Designing a nanobody against an Azospirillum ribbon-helix-helix protein

The target, a ribbon-helix-helix domain-containing protein from Azospirillum, or possibly one domain of it: MKRRSLMINGRRVTLRMEKEIWQAVDDVARRRCMTVSDLVSEADRSRGNDSLTAAVRVGVVDYYRRLVDNLDRYGMTRAVLSKPFECRKTVSTEHTTLQ

The starting binder, a 126-residue nanobody: QVQLQESGGGLVQAGGSLRLSCAASGGTFSIDVMAWFRQAPGKAREFAAGINVLVGVTDYEDSVKGRFTISRDNAKNTMYLQMNSLKPEDTAVYYCAAAKYDNLSRRYRPEGYDYWGKGTQVTVSS

Co-folded model of the target and the binder:
């Protein structure tokens, strides 16, 4: 379990989660062109009765599940996925088809 | 709860350009697709352009291909529609729409979208 302190919706919050979960949080934030604080703030605003760490874990898993579904739907390969640092990049592929 | 706000509509002469914006707020974390629909007077609301915000794939109704360009700024949670070479038949109320899931069987239909803006009027004069 690793601790990180973040500014969340105007206040400082300390979260404890597994190293692997933090790696996923960092990756999702990068792919979405936002800071980790922004990502966690978004989860905080939408969590309802869930704990903040539960909302973050579920949000990250849901993001990857939907990404995979959409990549499969459009027949995209790994080679055509956008670079992590290029926001709004539309990936061009040699085999992309609309189904 | 997701809220959508359109802007950028107005009156323009044929051949002119407009840029529509749709700002999204209120829990956009789970939105997979955003789109522009338009409704001309006396007609049904029709798909104009869409973008999958996860993978960046865009789609256009045939009559706007090459003239309209949809894009998204993920950092601002804002979708744009650049409309060039406007024609009188492009006159309509333009609606921003969003969906949690990209439902391919309903992508071009209003029923495929969960959230809607109020619309912005675009009028193209001869």
């Amino acid at each position: 379990m690793k601790r990180r302190s973040l500014m969340i919706n105007g206040r400082r919050v300390t979260l404890r989660m597994e190293k692997e979960i933090w790696q996923a949080v960092d990756d999702v934030a990068r792919r979405r062109c936002m800071t980790v604080s922004d990502l966690v703030s978004e989860a905080d605003r939408s969590r309802g009765n869930d704990s903040l760490t539960a909302a973050v874990r579920v949000g990250v898993v849901d993001y990857y599940r939907r990404l995979v579904d959409n990549l499969d739907r459009y027949g995209m390969t790994r080679a055509v996925l956008s670079k992590p640092f290029e926001c709004r990049k539309t990936v061009s592929t040699e085999h992309t088809t609309l189904q | 709860q997701v809220q959508l706000q359109e802007s950028g509509g107005g009156l323009v002469q044929a051949g002119g350009s407009l840029r529509l914006s749709c700002a999204a707020s209120g829990g956009t974390f789970s939105i997979d697709v955003m789109a522009w629909f338009r409704q001309a007077p006396g007609k049904a609301r029709e798909f104009a352009a869409g973008i999958n915000v996860l993978v960046g794939v865009t789609d256009y109704e045939d009559s706007v291909k090459g003239r309209f360009t949809i894009s998204r700024d993920n950092a601002k949670n804002t979708m744009y529609l650049q409309m060039n070479s406007l024609k009188p038949e492009d006159t309509a109320v333009y609606y921003c729409a969003a969906a949690k899931y990209d439902n391919l069987s309903r992508r071009y239909r209003p029923e495929g979208y969960d959230y809607w803006g109020k619309g912005t009027q675009v009028t193209v004069s001869s």

The site is mostly helical, mixing charged target residues such as E42, R66 and R73 with polar N70, greasy L67 and aromatic Y63 and Y74. All three binder loops, CDR1, CDR2 and CDR3, reach it. Numbering runs sequentially along each chain, without an antibody scheme. Every structure here is computer-generated, and effects on binding are estimated from those models rather than measured.

Each step changes the binder and is compared with the reference, the best design so far.

Q: What does V55→P in CDR2 do?

A: It is predicted to weaken binding. The valine rests against target N70, L71, Y74 and M76. Proline is also nonpolar, but it restricts the backbone and may distort the loop. The variant has no reliable pose to confirm this.

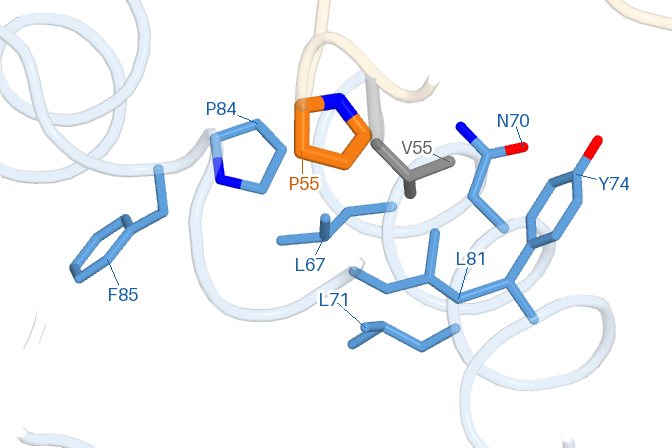
V55→P near target N70, L71 and Y74, with the old side chain gray, the new one orange and target residues blue. Only one of the repeated predictions is pictured each time, with dashes for its possible hydrogen bonds; the description keeps to bonds found in a majority of the models.

Q: How do T28→Y and D32→T fare together in CDR1?

A: The pair is predicted to be damaging. Binder T28 hydrogen-bonds to target E42, and binder D32 forms a salt bridge with target R66. Threonine cannot supply that charge, a plausible cost, though the new contacts are uncertain and either change could be responsible.

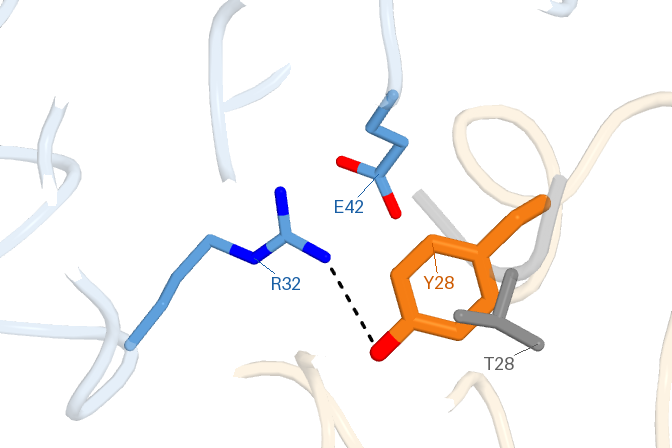
T28→Y beside target R32 and E42.

Q: What happens with L104→P in CDR3?

A: This is predicted to be tolerated, with no clear gain, so the reference stays. The leucine lies against target R73. That contact may matter little in this design, but proline's placement is uncertain.

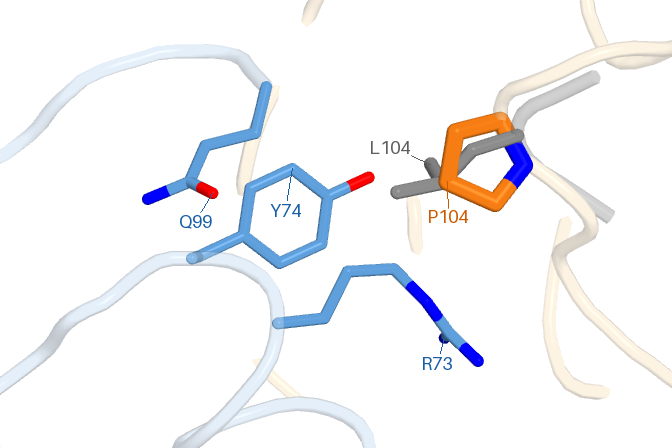
L104→P, overlaid on the reference pose, near target R73 and Y74.

Q: And D32→G alone in CDR1?

A: Binding is predicted to weaken. Glycine removes the side chain that pairs with target R66 and makes the backbone more flexible. No dependable pose emerges, but this single change suggests that the aspartate is useful.

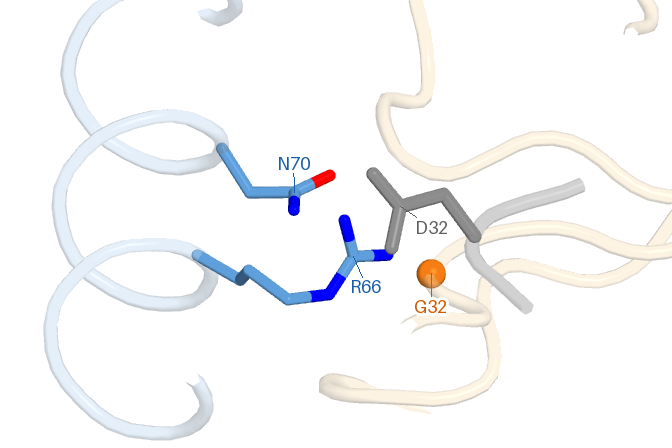
D32→G beside target R66 and N70.

Q: What about F29→E in CDR1 with N52→T in CDR2?

A: Together they are predicted to weaken binding. Binder F29 nestles against target R32, L39, E42 and G59, while binder N52 hydrogen-bonds to target N70 and touches Y74. Glutamate might be repelled by E42, and threonine might be too short to reach N70. The model resolves neither possibility.

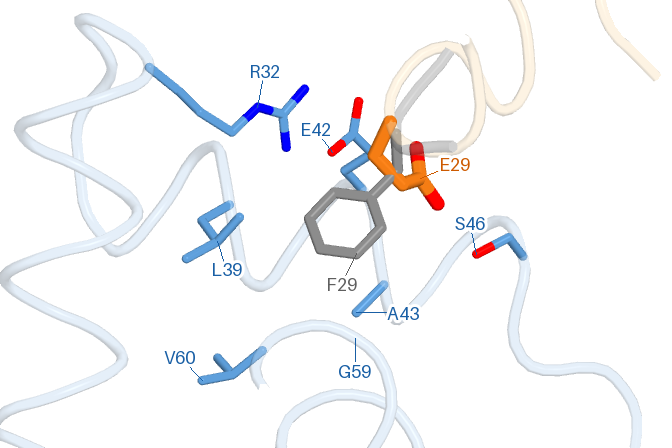
F29→E, overlaid on the reference pose, among target R32, L39, E42 and G59.

Q: How does CDR3 respond to R106→G and R109→K?

A: The predicted effect is neutral, and the reference is kept. Neither arginine has a consistent target contact, which may explain the indifference, although the variant's pose is uncertain.

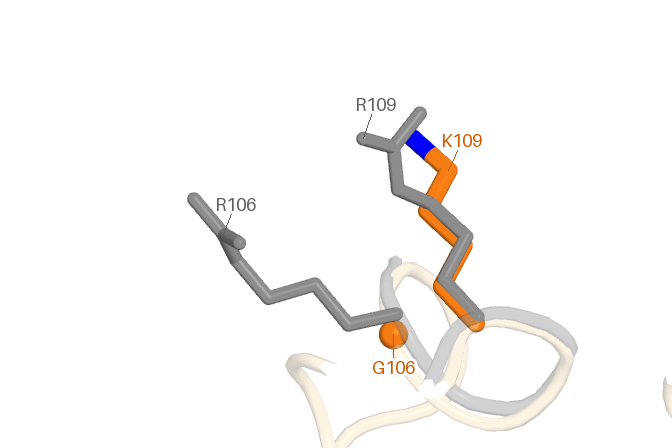
R106→G and R109→K, overlaid on the reference pose, with no target residue close enough to draw.

Q: What follows from D32→E in CDR1 and N52→D in CDR2?

A: These are predicted to be damaging. Glutamate keeps the charge that suits target R66 but is longer. Aspartate keeps asparagine's shape but loses the amide that can donate a hydrogen bond to target N70. Without a trustworthy pose, both explanations remain guesses.

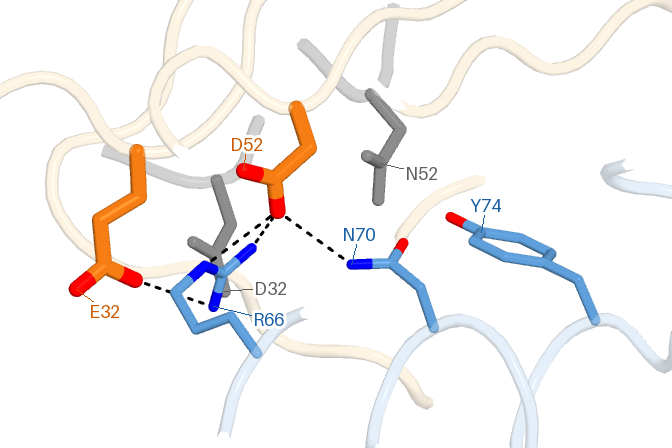
D32→E and N52→D near target R66, N70 and Y74.

Q: What do D102→Y and L104→F do in CDR3?

A: They are predicted to weaken binding. Binder D102 hydrogen-bonds to target Y74 and makes a backbone hydrogen bond with target R73, which binder L104 also touches. Two rings may crowd this spot, though their positions are unresolved.

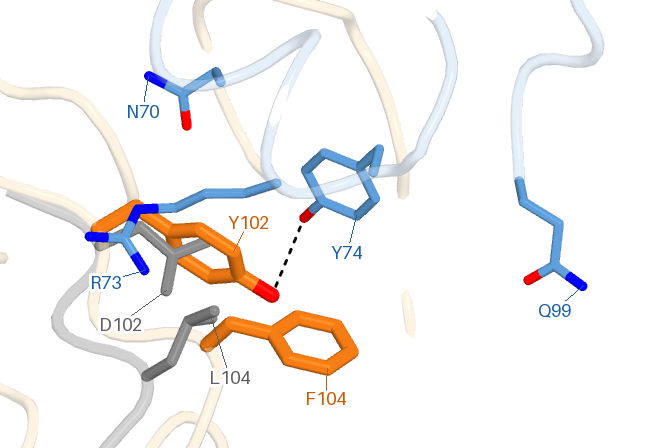
D102→Y and L104→F near target R73 and Y74.

Q: How about D32→T in CDR1 with V57→W in CDR2?

A: Weaker binding is predicted. The charge facing target R66 disappears, and a large ring replaces the valine against target Y74. Lost charge alone could explain it, so this poorly defined complex says little about tryptophan.

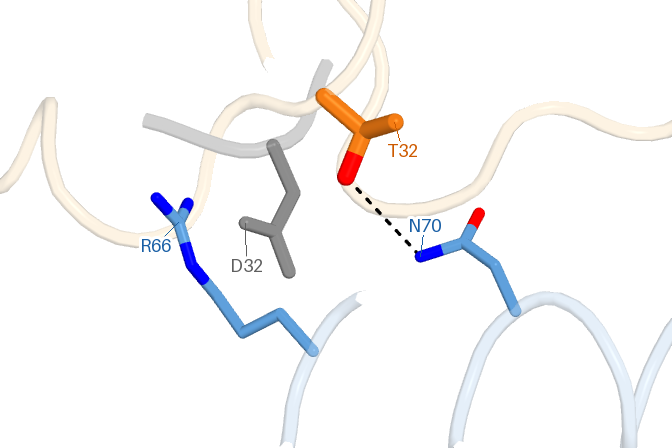
D32→T beside target R66 and N70.

Q: What is the effect of F29→S and D32→Y in CDR1?

A: This combination is predicted to be damaging. Serine gives up the ring lying against target R32 and L39, and tyrosine cannot form a salt bridge with target R66. Either loss could matter, and the new arrangement is unclear.

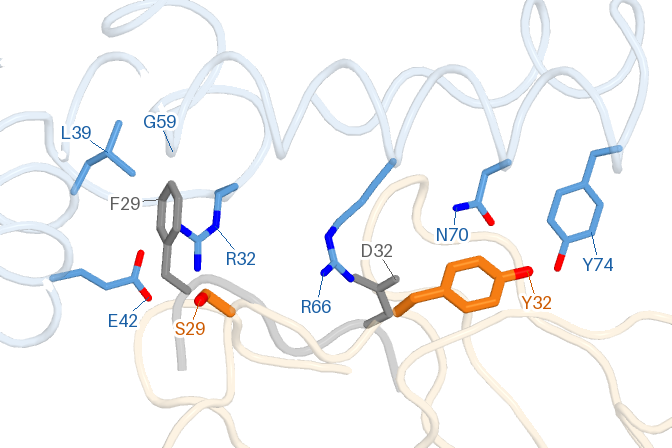
F29→S and D32→Y near target R32, L39, E42 and R66.

Q: Where do T28→F in CDR1 and R107→K in CDR3 lead?

A: They are predicted to strengthen binding greatly, and this design becomes the reference. Phenylalanine only grazes target E42, losing threonine's hydrogen bond. Lysine keeps arginine's hydrogen bond to target Y74 but not its close packing.

The pose also moves. Binder V57 now meets target M76, binder Y101 meets R73, and binder L104 meets Y74, while binder F29 leaves target R32. The gain may come from this new fit, and neither change can be credited alone.

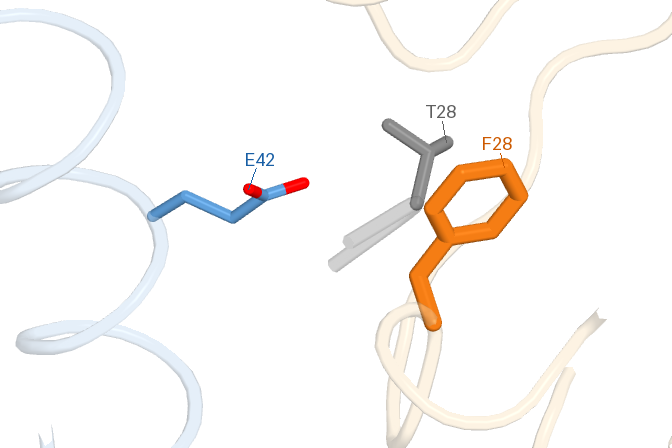
T28→F beside target E42.

Q: What comes of N52→D in CDR2 with D102→N in CDR3?

A: Binding is predicted to weaken sharply. Binder N52 hydrogen-bonds to target N70, binder D102 does so to target Y74, and both touch that ring. The swaps preserve size and net charge, so the placement of donors and acceptors may matter, though no reliable pose shows how.

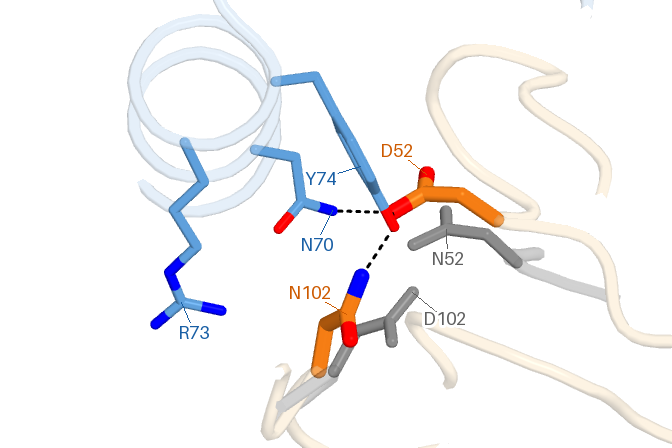
N52→D and D102→N near target N70, R73 and Y74.

Q: How do S30→Q and I31→W fare in CDR1?

A: The pair is predicted to be advantageous and joins the reference. The serine has no lasting target contact, whereas glutamine brushes target R66. Binder position 31 goes from grazing R66 to making a backbone hydrogen bond with it. The larger side chains may settle the loop, but their shares cannot be separated.

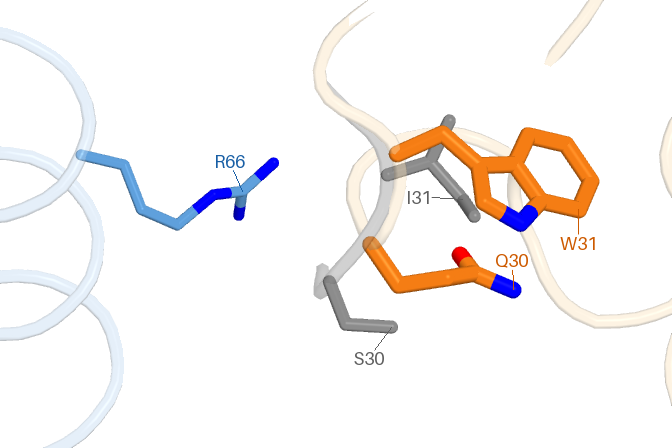
S30→Q and I31→W beside target R66.

Q: What about D102→V and L104→A in CDR3?

A: They are predicted to be severely damaging. Valine cannot make aspartate's side-chain hydrogen bond to target Y74, and alanine offers less surface than the leucine covering target R73 and Y74. The pose is uncertain, and since position 104 accepted proline in an earlier design, suspicion leans tentatively toward position 102.

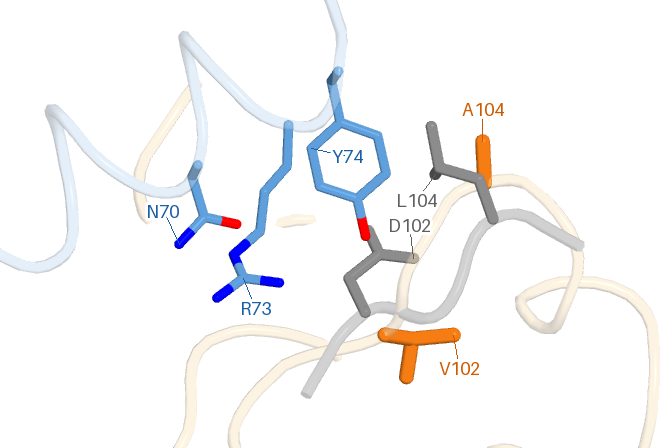
D102→V and L104→A near target R73 and Y74.

Q: What happens with N52→D in CDR2 and R106→L in CDR3?

A: A large loss of binding is predicted, with no dependable pose. Binder R106 has no regular target contact and was replaced earlier without clear cost. That points toward losing the asparagine beside target N70 and Y74, although N52→D is never tested alone.

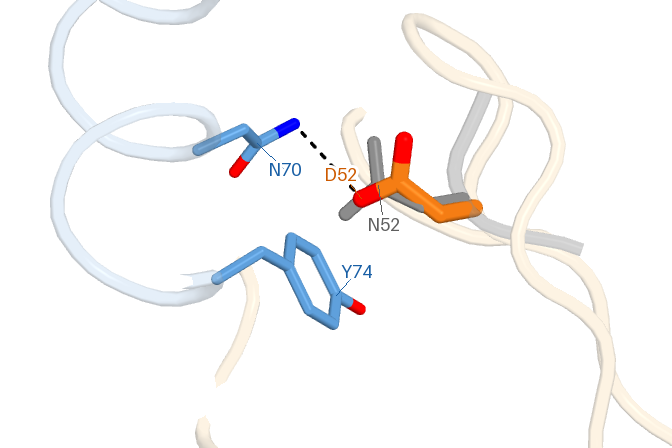
N52→D beside target N70 and Y74.

Q: What do N103→S and K107→R do in CDR3?

A: They are predicted to weaken binding greatly. Binder position 103 has no stable contact before or after, and arginine hydrogen-bonds to target Y74 just as lysine does. The pose shifts, but these contacts do not explain the loss. Together with the earlier R107→K step, this hints at a preference for lysine without isolating it.

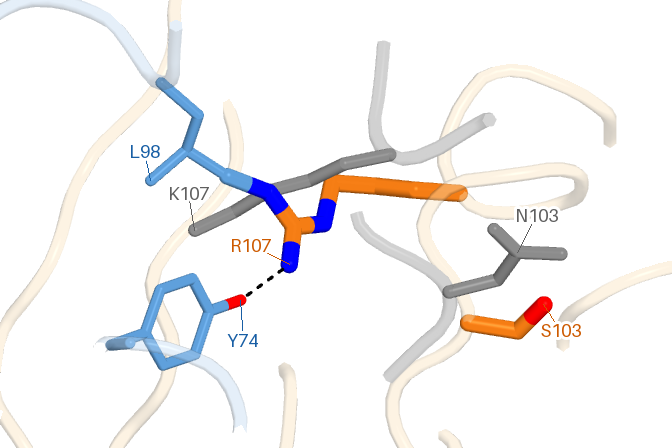
N103→S and K107→R near target Y74 and L98.

Q: What does V53→L in CDR2 do?

A: It is predicted to strengthen binding and is carried forward. Neither side chain consistently touches the target, so direct contacts offer no explanation. The pose moves, suggesting an indirect effect through the loop's shape.

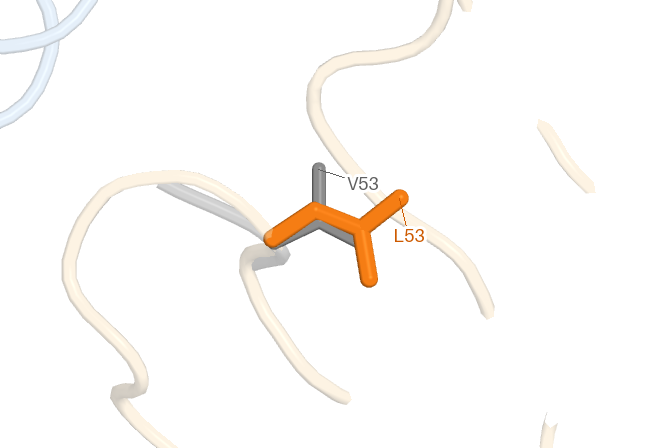
V53→L, with no target residue close enough to draw.

This last reference is the best design overall. It carries T28→F, S30→Q, I31→W, V53→L and R107→K, has a confidently modelled interface, and is predicted to bind far better than the start.

Its sequence is: QVQLQESGGGLVQAGGSLRLSCAASGGFFQWDVMAWFRQAPGKAREFAAGINLLVGVTDYEDSVKGRFTISRDNAKNTMYLQMNSLKPEDTAVYYCAAAKYDNLSRKYRPEGYDYWGKGTQVTVSS

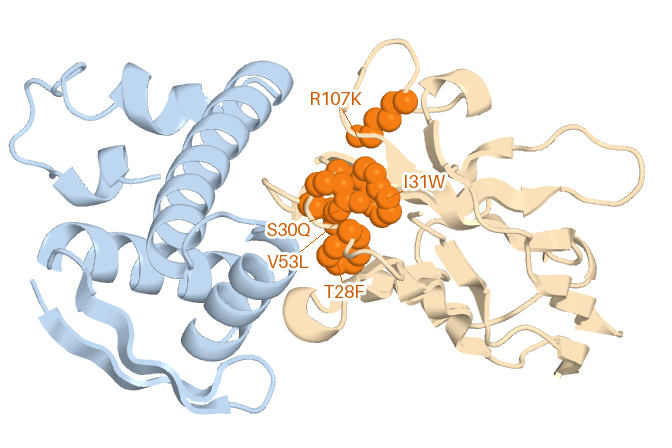
The final complex, with the target pale blue, the binder pale orange and the changed side chains as orange spheres.

The predictions favor a binder that grips the target's helical stretch from Y63 to M76. In CDR1, they favor aspartate at 32, which pairs with target R66 and hydrogen-bonds to N70, despite lying near the like-charged target D69. Binder F29 and W31 add backbone hydrogen bonds with R66, and the F29 ring rests on target R32 and Y63. Nearby, the binder's framework N74 reaches target R32 and M34.

In CDR2, the models favor an amide at 52 for target N70, with nonpolar L54, V55 and V57 covering target Y63, L67, L71, Y74 and M76. Leucine at 53 appears to help indirectly. In CDR3, they favor aspartate at 102 and lysine at 107 as hydrogen-bond partners for target Y74, with binder Y101 and L104 against target R73.

The clearest things to avoid, by prediction, are proline at binder position 55 and glycine at 32. Replacing binder F29, N52 or D102, or restoring arginine at 107, also looks risky, though that evidence comes only from paired changes.